Tuning an antibody against ThiS

The starting design is an antibody Fv modelled against the thiamine biosynthesis protein ThiS from Clostridia. Every structure and binding effect here is a computational prediction, with no experimental measurement behind it.

Target sequence: MITVNGREIDYNTGMTVIDALKAAGESADAMTLVVVDGKLLPCGQPYMEPLADGARIKLLPIISGG

Starting design: VH: EVQLVESGGGLVQPGGSLRLSCAASGFTLSDNLISWVRQAPGKGPEWVANIHESVGFIHYVDSVKGRFTISRDNAKNSLYLQMNSLRAEDTAVYYCARFDLMRTALDYWGQGTLVTVSS VL: DIQMTQSPSSLSASVGDRVTVTCRASEFIDKYLNWYQQKPGKAPKVLIYAASTLQSGVPSRFSGSGSGTDFTLTISSLQPEDFATYYCQQSYTLRLTFGQGTKLEIK

Predicted complex (target, then binder):
Amino acid sequence: MITVNGREIDYNTGMTVIDALKAAGESADAMTLVVVDGKLLPCGQPYMEPLADGARIKLLPIISGG
Amino acid sequence: EVQLVESGGGLVQPGGSLRLSCAASGFTLSDNLISWVRQAPGKGPEWVANIHESVGFIHYVDSVKGRFTISRDNAKNSLYLQMNSLRAEDTAVYYCARFDLMRTALDYWGQGTLVTVSS
Amino acid sequence: DIQMTQSPSSLSASVGDRVTVTCRASEFIDKYLNWYQQKPGKAPKVLIYAASTLQSGVPSRFSGSGSGTDFTLTISSLQPEDFATYYCQQSYTLRLTFGQGTKLEIK
Repeated sequence: MITVNGREIDYNTGMTVIDALKAAGESADAMTLVVVDGKLLPCGQPYMEPLADGARIKLLPIISGG
Repeated sequence: EVQLVESGGGLVQPGGSLRLSCAASGFTLSDNLISWVRQAPGKGPEWVANIHESVGFIHYVDSVKGRFTISRDNAKNSLYLQMNSLRAEDTAVYYCARFDLMRTALDYWGQGTLVTVSS
Repeated sequence: DIQMTQSPSSLSASVGDRVTVTCRASEFIDKYLNWYQQKPGKAPKVLIYAASTLQSGVPSRFSGSGSGTDFTLTISSLQPEDFATYYCQQSYTLRLTFGQGTKLEIK
């Protein structure tokens, strides 16, 4: 299982952060920070690193949505 | 043990400058999201700035943009808040605090350093 | 920015009383609401995060509830060390904002 903001998503080997966000119905833009297992990912870069099973993803908006 | 210590506060005239320091022990500042938060006498806290050095994230509250700048000394595990063009309304106790990215809360705070801007 | 409004601004209570403090956000913040306790001359200390989760080491007499825009901090039986000022704070966005505070005084 992967979680995205607490929502459980099925884990598949080789799954990336982008895959997990899509499965959760989420996306991250330049105004949103992405945290994986307590580590902040670089802004504006493709998230190409495969996830480990049990990874916890949190999205942190910089500003409130319109 | 996680600790944060602020220093550099003092009395300064309007238009003056001060540099505050935030020194950390028990964790690496550059790998963590750090918030500067200030509290005017008798008022609630006000967020001032966030920094996460390793990813190059720095963000200021609008009222201090162009006047306050964060810098670092990684060898000393320290951050600095350079405050220029100080105004009376900048008078406050200034804290540095760690923002826990998973709990989304300020879990460790320093003791604060007092800045007084007065003629 | 998201404004946080606390009620009441102050209250007087006796040891053993049950007290409730409310916090309202100007827009939806889900459960991204924290509660802090601050004693004179000290930094704020986080009590509750994610609206209802107690920080480690916080006594179980403290509890939090709510989601969306309306939140409540409850102290079930006041102790002498609980007389302090309490702040709510949203972390729905990284432009963090705090309530104006609730000062809890001894009657």

Heavy-chain residues carry the prefix H:, light-chain residues L:, and target residues none. Numbering is sequential along each chain.

The Fv sits on a largely hydrophobic stretch of ThiS strands and loops. In CDR-H2, H:His52 and H:Val55 cover Leu40, H:Phe57 meets Leu33 and Ile62, and H:His59 also touches Ile62. CDR-H3 reaches Val35, Gly38, Arg56 and Lys58. CDR-L3 runs alongside the target from Leu60 to Ser64, forming backbone hydrogen bonds, and framework residue L:Ile2 rests against Ser64. Each variant is built on the working design, the best so far, and compared with it.

The H:p.Leu101Trp substitution seems to hurt predicted binding. This CDR-H3 leucine packs against Val35 on a target strand, while the tryptophan variant has no reliable pose. A bulky, rigid ring may fit poorly where a leucine suffices.

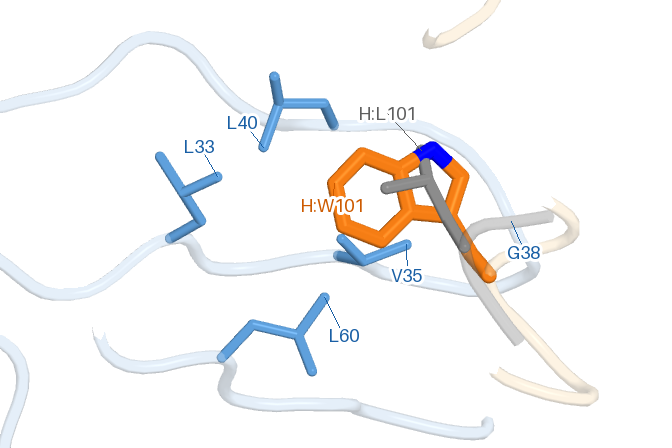
H:p.Leu101Trp near Leu33, Val35 and Leu40, with the old side chain gray, the new one orange and target residues blue. Dashes in these pictures mark polar contacts in a single prediction; the text counts only contacts that most of the models share.

Per the model, binding after L:p.Thr93Arg moves downward. The threonine, in CDR-L3, lies against Ile63 and Ser64. Arginine leaves the pose uncertain, perhaps because a long, charged side chain suits this small, uncharged patch badly.

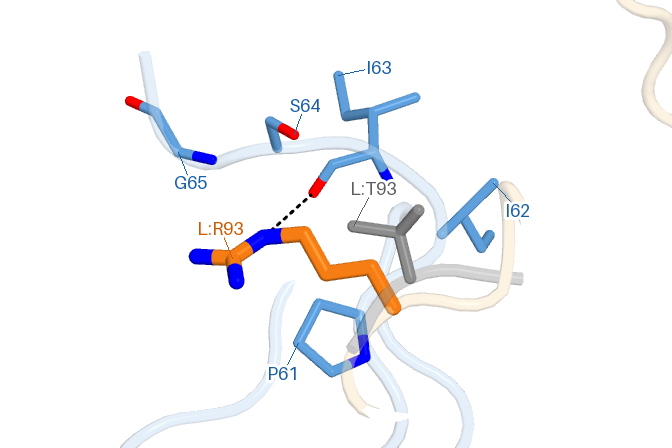
L:p.Thr93Arg beside the target stretch from Pro61 to Gly65.

Predicted binding strength for L:p.Thr93Val is higher than for the working design. Valine keeps the contacts with Ile63 and Ser64 and adds Pro61. It has threonine's branched shape with a methyl in place of the hydroxyl, which probably suits the nonpolar proline and isoleucine. This variant becomes the working design.

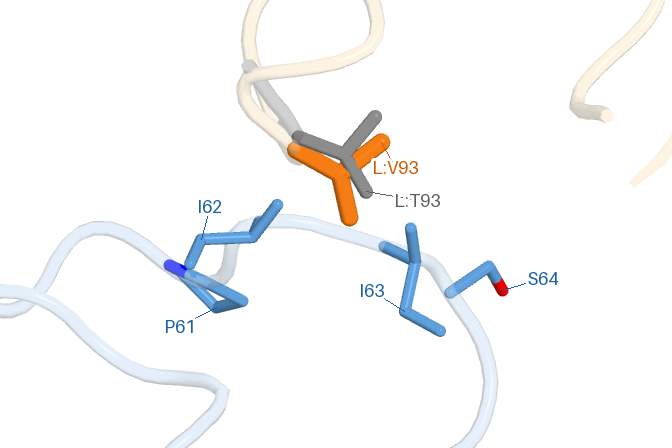
L:p.Thr93Val with Pro61, Ile62, Ile63 and Ser64.

Here L:p.Leu94Ser lowers predicted binding. In the working design, this CDR-L3 leucine nestles against Leu33, Leu60 and Ile62 while its backbone hydrogen-bonds to Pro61 and Ile62. The serine variant cannot be placed with confidence. Such a small, polar residue would presumably leave that hydrophobic cluster unfilled.

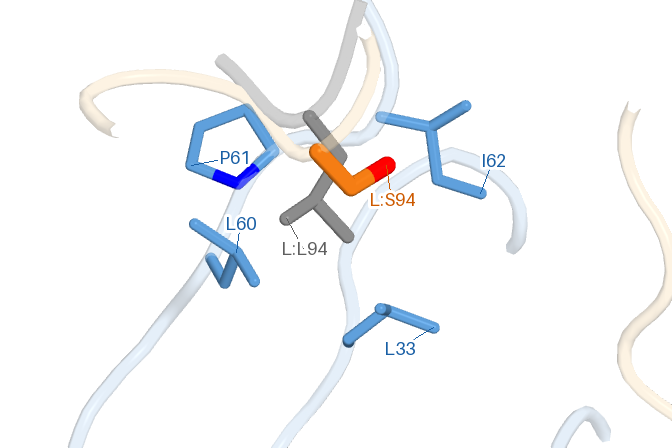
L:p.Leu94Ser among Leu33, Leu60, Pro61 and Ile62.

The L:p.Arg95Ser change seems to help in the model. At this point the CDR-L3 arginine holds Ile62 only through a backbone-to-backbone hydrogen bond. Serine preserves it and also bonds to the Ile62 backbone with its side chain. A short hydroxyl-bearing residue appears well placed to reach the target's main chain, and the substitution is carried forward.

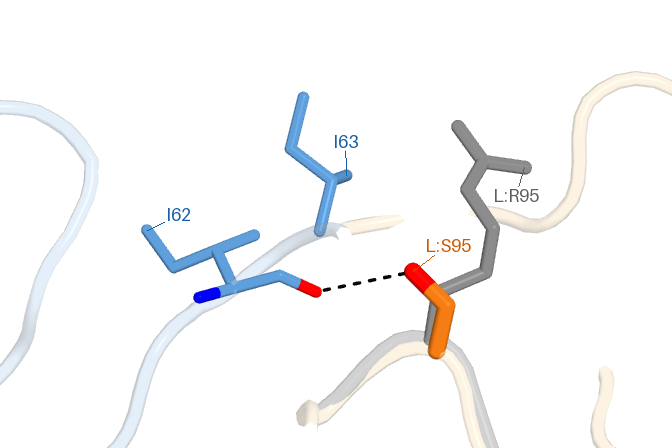
L:p.Arg95Ser next to Ile62 and Ile63.

With H:p.Phe99His, L:p.Glu27Asp and L:p.Leu94Ile together, modelled binding moves sharply downward. Beforehand, H:Phe99 in CDR-H3 grazes Leu60, L:Glu27 in CDR-L1 hydrogen-bonds to Ser64, and L:Leu94 fills its hydrophobic cluster. No dependable pose remains. A more polar ring, a shorter acid and a shifted branch point could each contribute, and their effects cannot be separated.

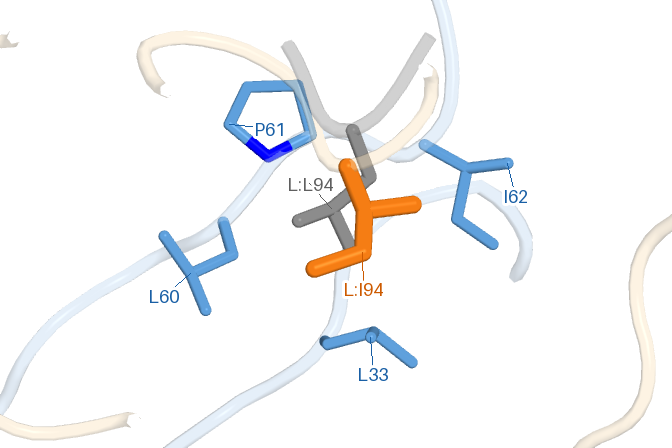
L:p.Leu94Ile with Leu33, Leu60, Pro61 and Ile62.

Computed binding for the H:p.Met102Leu variant is weaker than for the working design. The CDR-H3 methionine packs against Gly38 and Arg56, whereas leucine only brushes Arg56. Both are hydrophobic, so methionine's longer, unbranched reach is the likely difference.

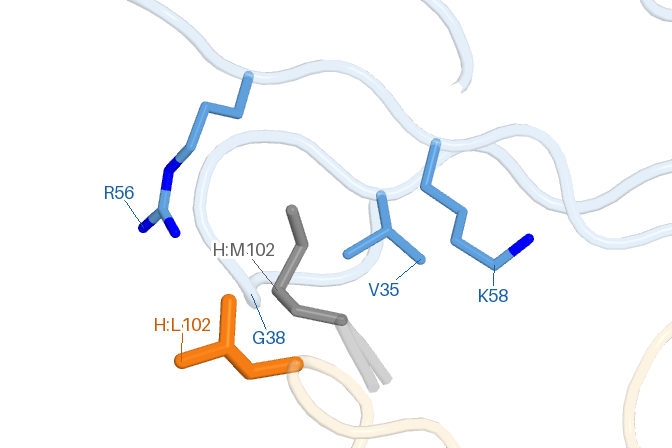
H:p.Met102Leu near Val35, Gly38, Arg56 and Lys58.

Next, L:p.Val93Trp reduces predicted binding. Tryptophan retains valine's contacts with Pro61, Ile63 and Ser64 and adds Ile62. Elsewhere, H:Met102 picks up Lys58 and L:Ile2 loses Ser64. The large ring may disturb the local fit even as it touches more of the target.

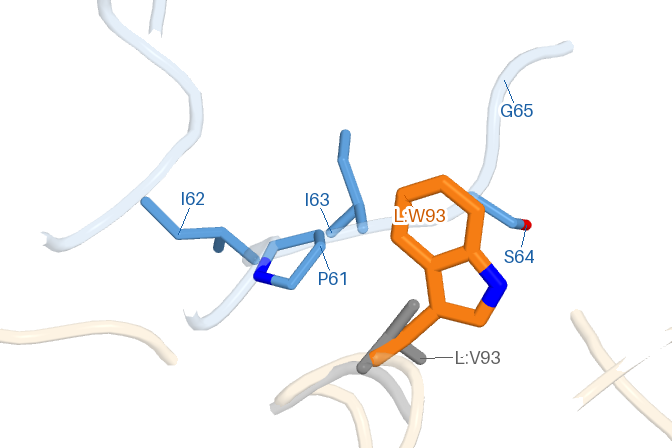
L:p.Val93Trp along Pro61 through Gly65.

Combining H:p.Leu101Val, L:p.Val93Asp and L:p.Leu94Val seems to hurt predicted binding badly. The variant shortens the leucines facing Val35 and the Leu33 cluster, and puts a charge beside Pro61 and Ile63. The model finds no convincing placement. Lost hydrophobic packing is a plausible cause, though no single substitution can be blamed.

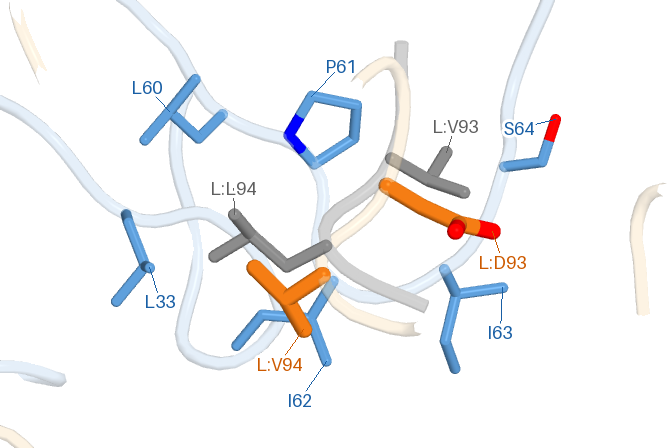
L:p.Leu94Val and L:p.Val93Asp with Leu33 and Leu60 through Ser64.

Per the model, binding after L:p.Tyr32His moves neither up nor down to any clear degree. This CDR-L1 tyrosine only skims Asn5 and Lys58. Histidine keeps the faint Lys58 contact, and L:Ile2 comes away from Ser64. Another polar ring seems acceptable at this edge of the interface, but the working design keeps tyrosine.

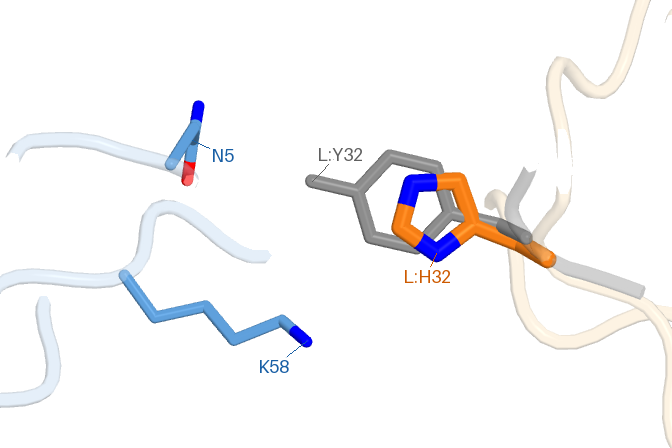
L:p.Tyr32His near Asn5 and Lys58.

Binding strength for L:p.Val93Leu is predicted to be lower than for the working design. Leucine touches Pro61, Ile63 and Ser64 just as valine does. L:Ile2 loses Ser64, but that also happens with L:p.Tyr32His at no evident cost. Taken with arginine and tryptophan, the result suggests that L:93 prefers a compact side chain that branches close to the backbone.

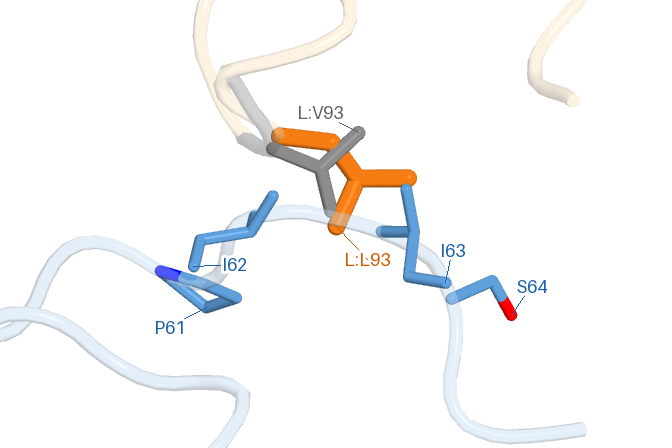
L:p.Val93Leu beside Pro61, Ile62, Ile63 and Ser64.

Here L:p.Tyr32Phe lowers computed binding. Removing the hydroxyl drops the faint contact with Asn5 and keeps the one with Lys58. Histidine has the same contacts without the penalty, so they do not explain the result. This position may simply prefer some polarity.

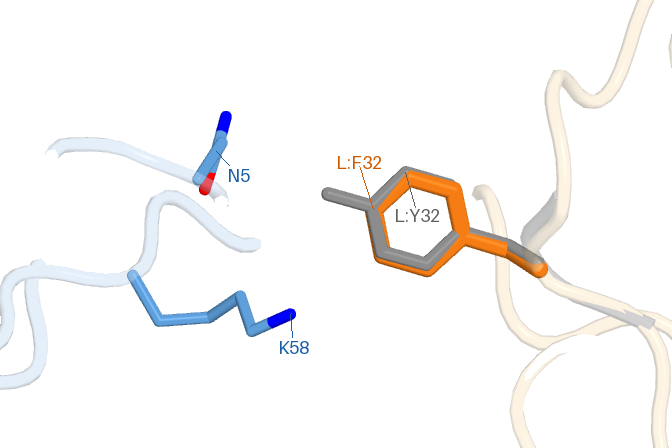
L:p.Tyr32Phe with Asn5 and Lys58.

The combination of H:p.Leu101Phe, L:p.Tyr92Asn and L:p.Leu94Arg seems to do heavy damage in the model. It puts a ring where leucine meets Val35, replaces a CDR-L3 tyrosine that grazes Pro61, and introduces a charge facing Leu33, Leu60 and Ile62. The resulting pose is unreliable. Burying arginine among hydrophobic residues would be costly, but this variant does not isolate that effect.

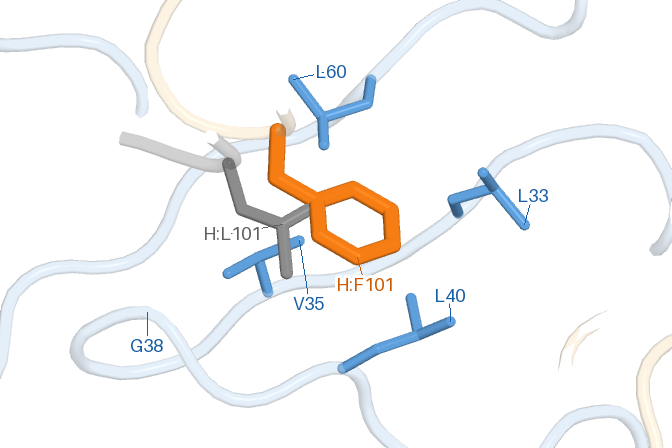
H:p.Leu101Phe near Leu33, Val35, Leu40 and Leu60.

After H:p.Glu53Ala, L:p.Tyr32Asn and L:p.Tyr92Asp, predicted binding moves upward. H:53, in CDR-H2, has no lasting target contact as either residue. L:Asn32 gives up tyrosine's light touches on Asn5 and Lys58, L:Asp92 still grazes Pro61, and H:Met102 gains packing against Lys58. Smaller side chains around the rim may let the Fv settle differently, though the contacts say little and no one substitution can take the credit. All three join the working design.

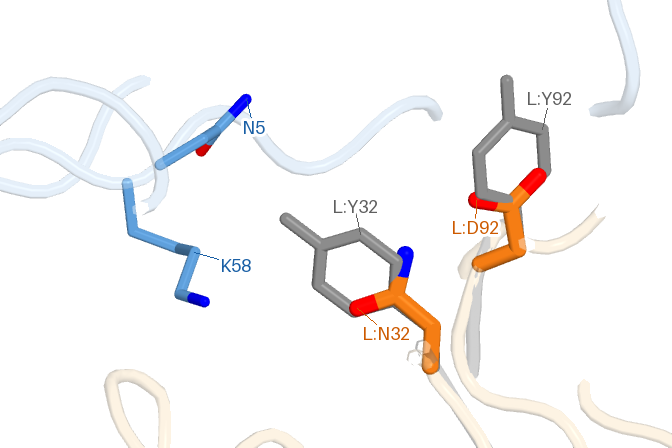
L:p.Tyr32Asn and L:p.Tyr92Asp, drawn with Asn5 and Lys58.

Modelled binding for L:p.Leu94Tyr is far weaker than for the working design. Tyrosine still meets Leu33 and Ile62 but loses Leu60 and the backbone hydrogen bonds to Pro61 and Ile62. L:Ser95 also loses its backbone-to-backbone bond to Ile62, and H:Phe57 slips off that residue, while H:Leu101 gains Leu40. The ring appears too large for the site, pushing CDR-L3 out of its pairing with the target.

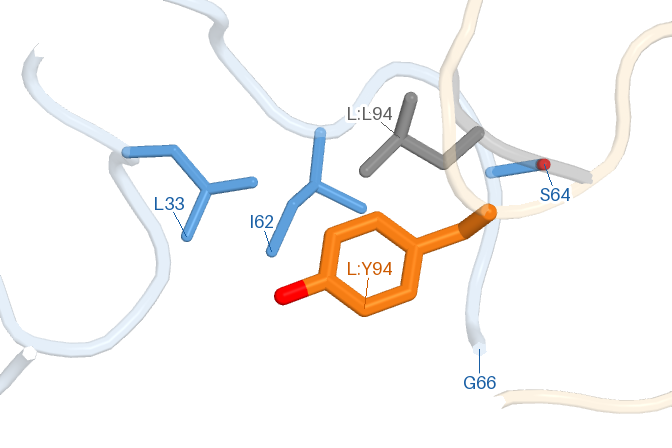
L:p.Leu94Tyr with Leu33, Ile62, Ser64 and Gly66, the old binder overlaid on the new pose.

Together, H:p.Arg103Lys, H:p.Ala105Ser and L:p.Thr53Ser keep predicted binding roughly steady. The heavy-chain positions lie in CDR-H3 and the light-chain one in CDR-L2, and none holds a persistent target contact before or after. Conservative changes away from the target would be expected to matter little, and these are not kept.

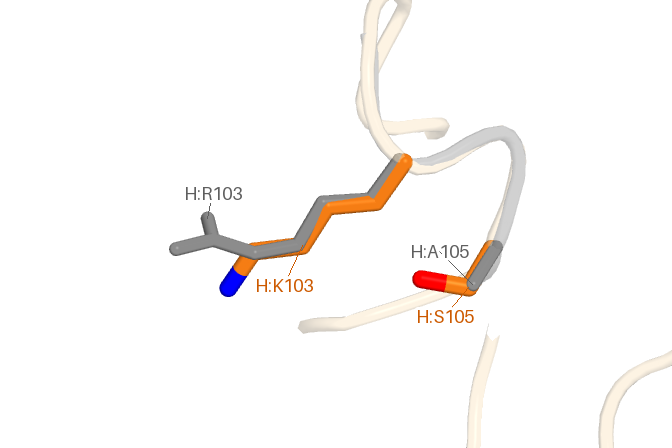
H:p.Arg103Lys and H:p.Ala105Ser, with no target residue close enough to draw.

The H:p.Met102His change seems to hurt predicted binding severely. By now the methionine lies across Val35, Gly38, Arg56 and Lys58. Histidine makes only glancing contact with Asp37 and Gly38, and L:Leu94 loses its packing on Ile62. Like leucine, this shorter, stiffer residue probably cannot follow the surface as methionine does, and it is more polar as well.

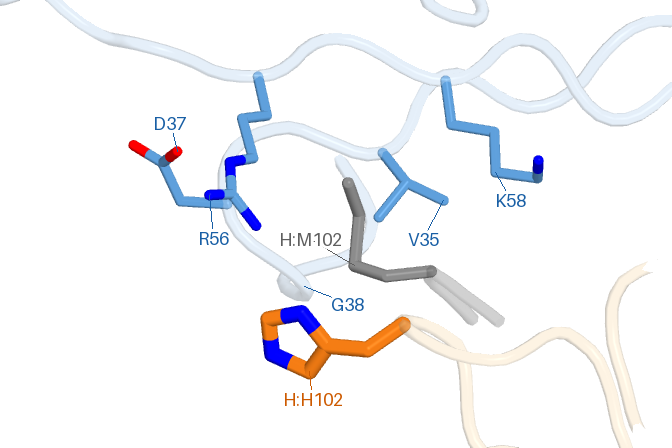
H:p.Met102His among Val35, Asp37, Gly38, Arg56 and Lys58.

The best design overall carries H:p.Glu53Ala, L:p.Tyr32Asn, L:p.Tyr92Asp, L:p.Thr93Val and L:p.Arg95Ser. It is predicted to bind far better than the starting design, with moderate confidence in the modelled interface.

Final design: VH: EVQLVESGGGLVQPGGSLRLSCAASGFTLSDNLISWVRQAPGKGPEWVANIHASVGFIHYVDSVKGRFTISRDNAKNSLYLQMNSLRAEDTAVYYCARFDLMRTALDYWGQGTLVTVSS VL: DIQMTQSPSSLSASVGDRVTVTCRASEFIDKNLNWYQQKPGKAPKVLIYAASTLQSGVPSRFSGSGSGTDFTLTISSLQPEDFATYYCQQSDVLSLTFGQGTKLEIK

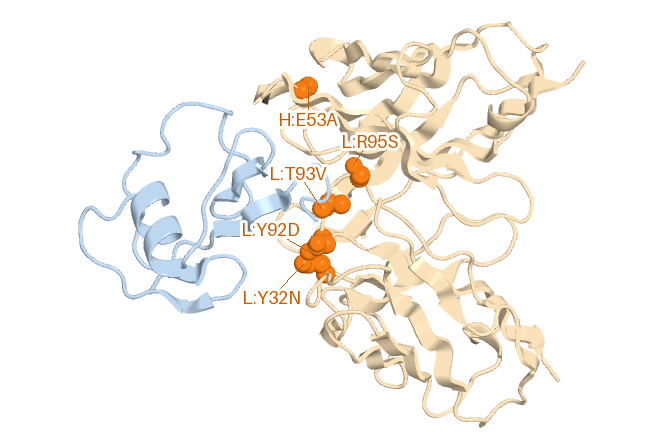
The final complex, with the target pale blue, the binder pale orange and side chains that differ from the start as orange spheres.

Against this face of ThiS, the predictions favor a CDR-L3 that pairs with the backbone of Pro61 and Ile62 and carries closely fitting side chains. That means a compact valine at L:93 against Pro61, Ile63 and Ser64, a leucine at L:94 against Leu33, Leu60 and Ile62, and a serine at L:95 to hydrogen-bond to Ile62. In CDR-H3, they favor keeping leucine at H:101 on Val35 and a long, flexible methionine at H:102 reaching Gly38, Arg56 and Lys58. The CDR-H2 contacts with Leu33, Leu40, Pro42 and Ile62, and that of H:Thr104 with Lys58, remain in the final design, though those binder residues are untested.

Smaller residues at H:53, L:32 and L:92 are favored as a set. The predictions argue against large rings at H:101, L:93 and L:94, arginine or leucine at L:93, serine at L:94, phenylalanine at L:32, and leucine or histidine at H:102. At the core of this interface, they favor matching the target's shape over adding bulk.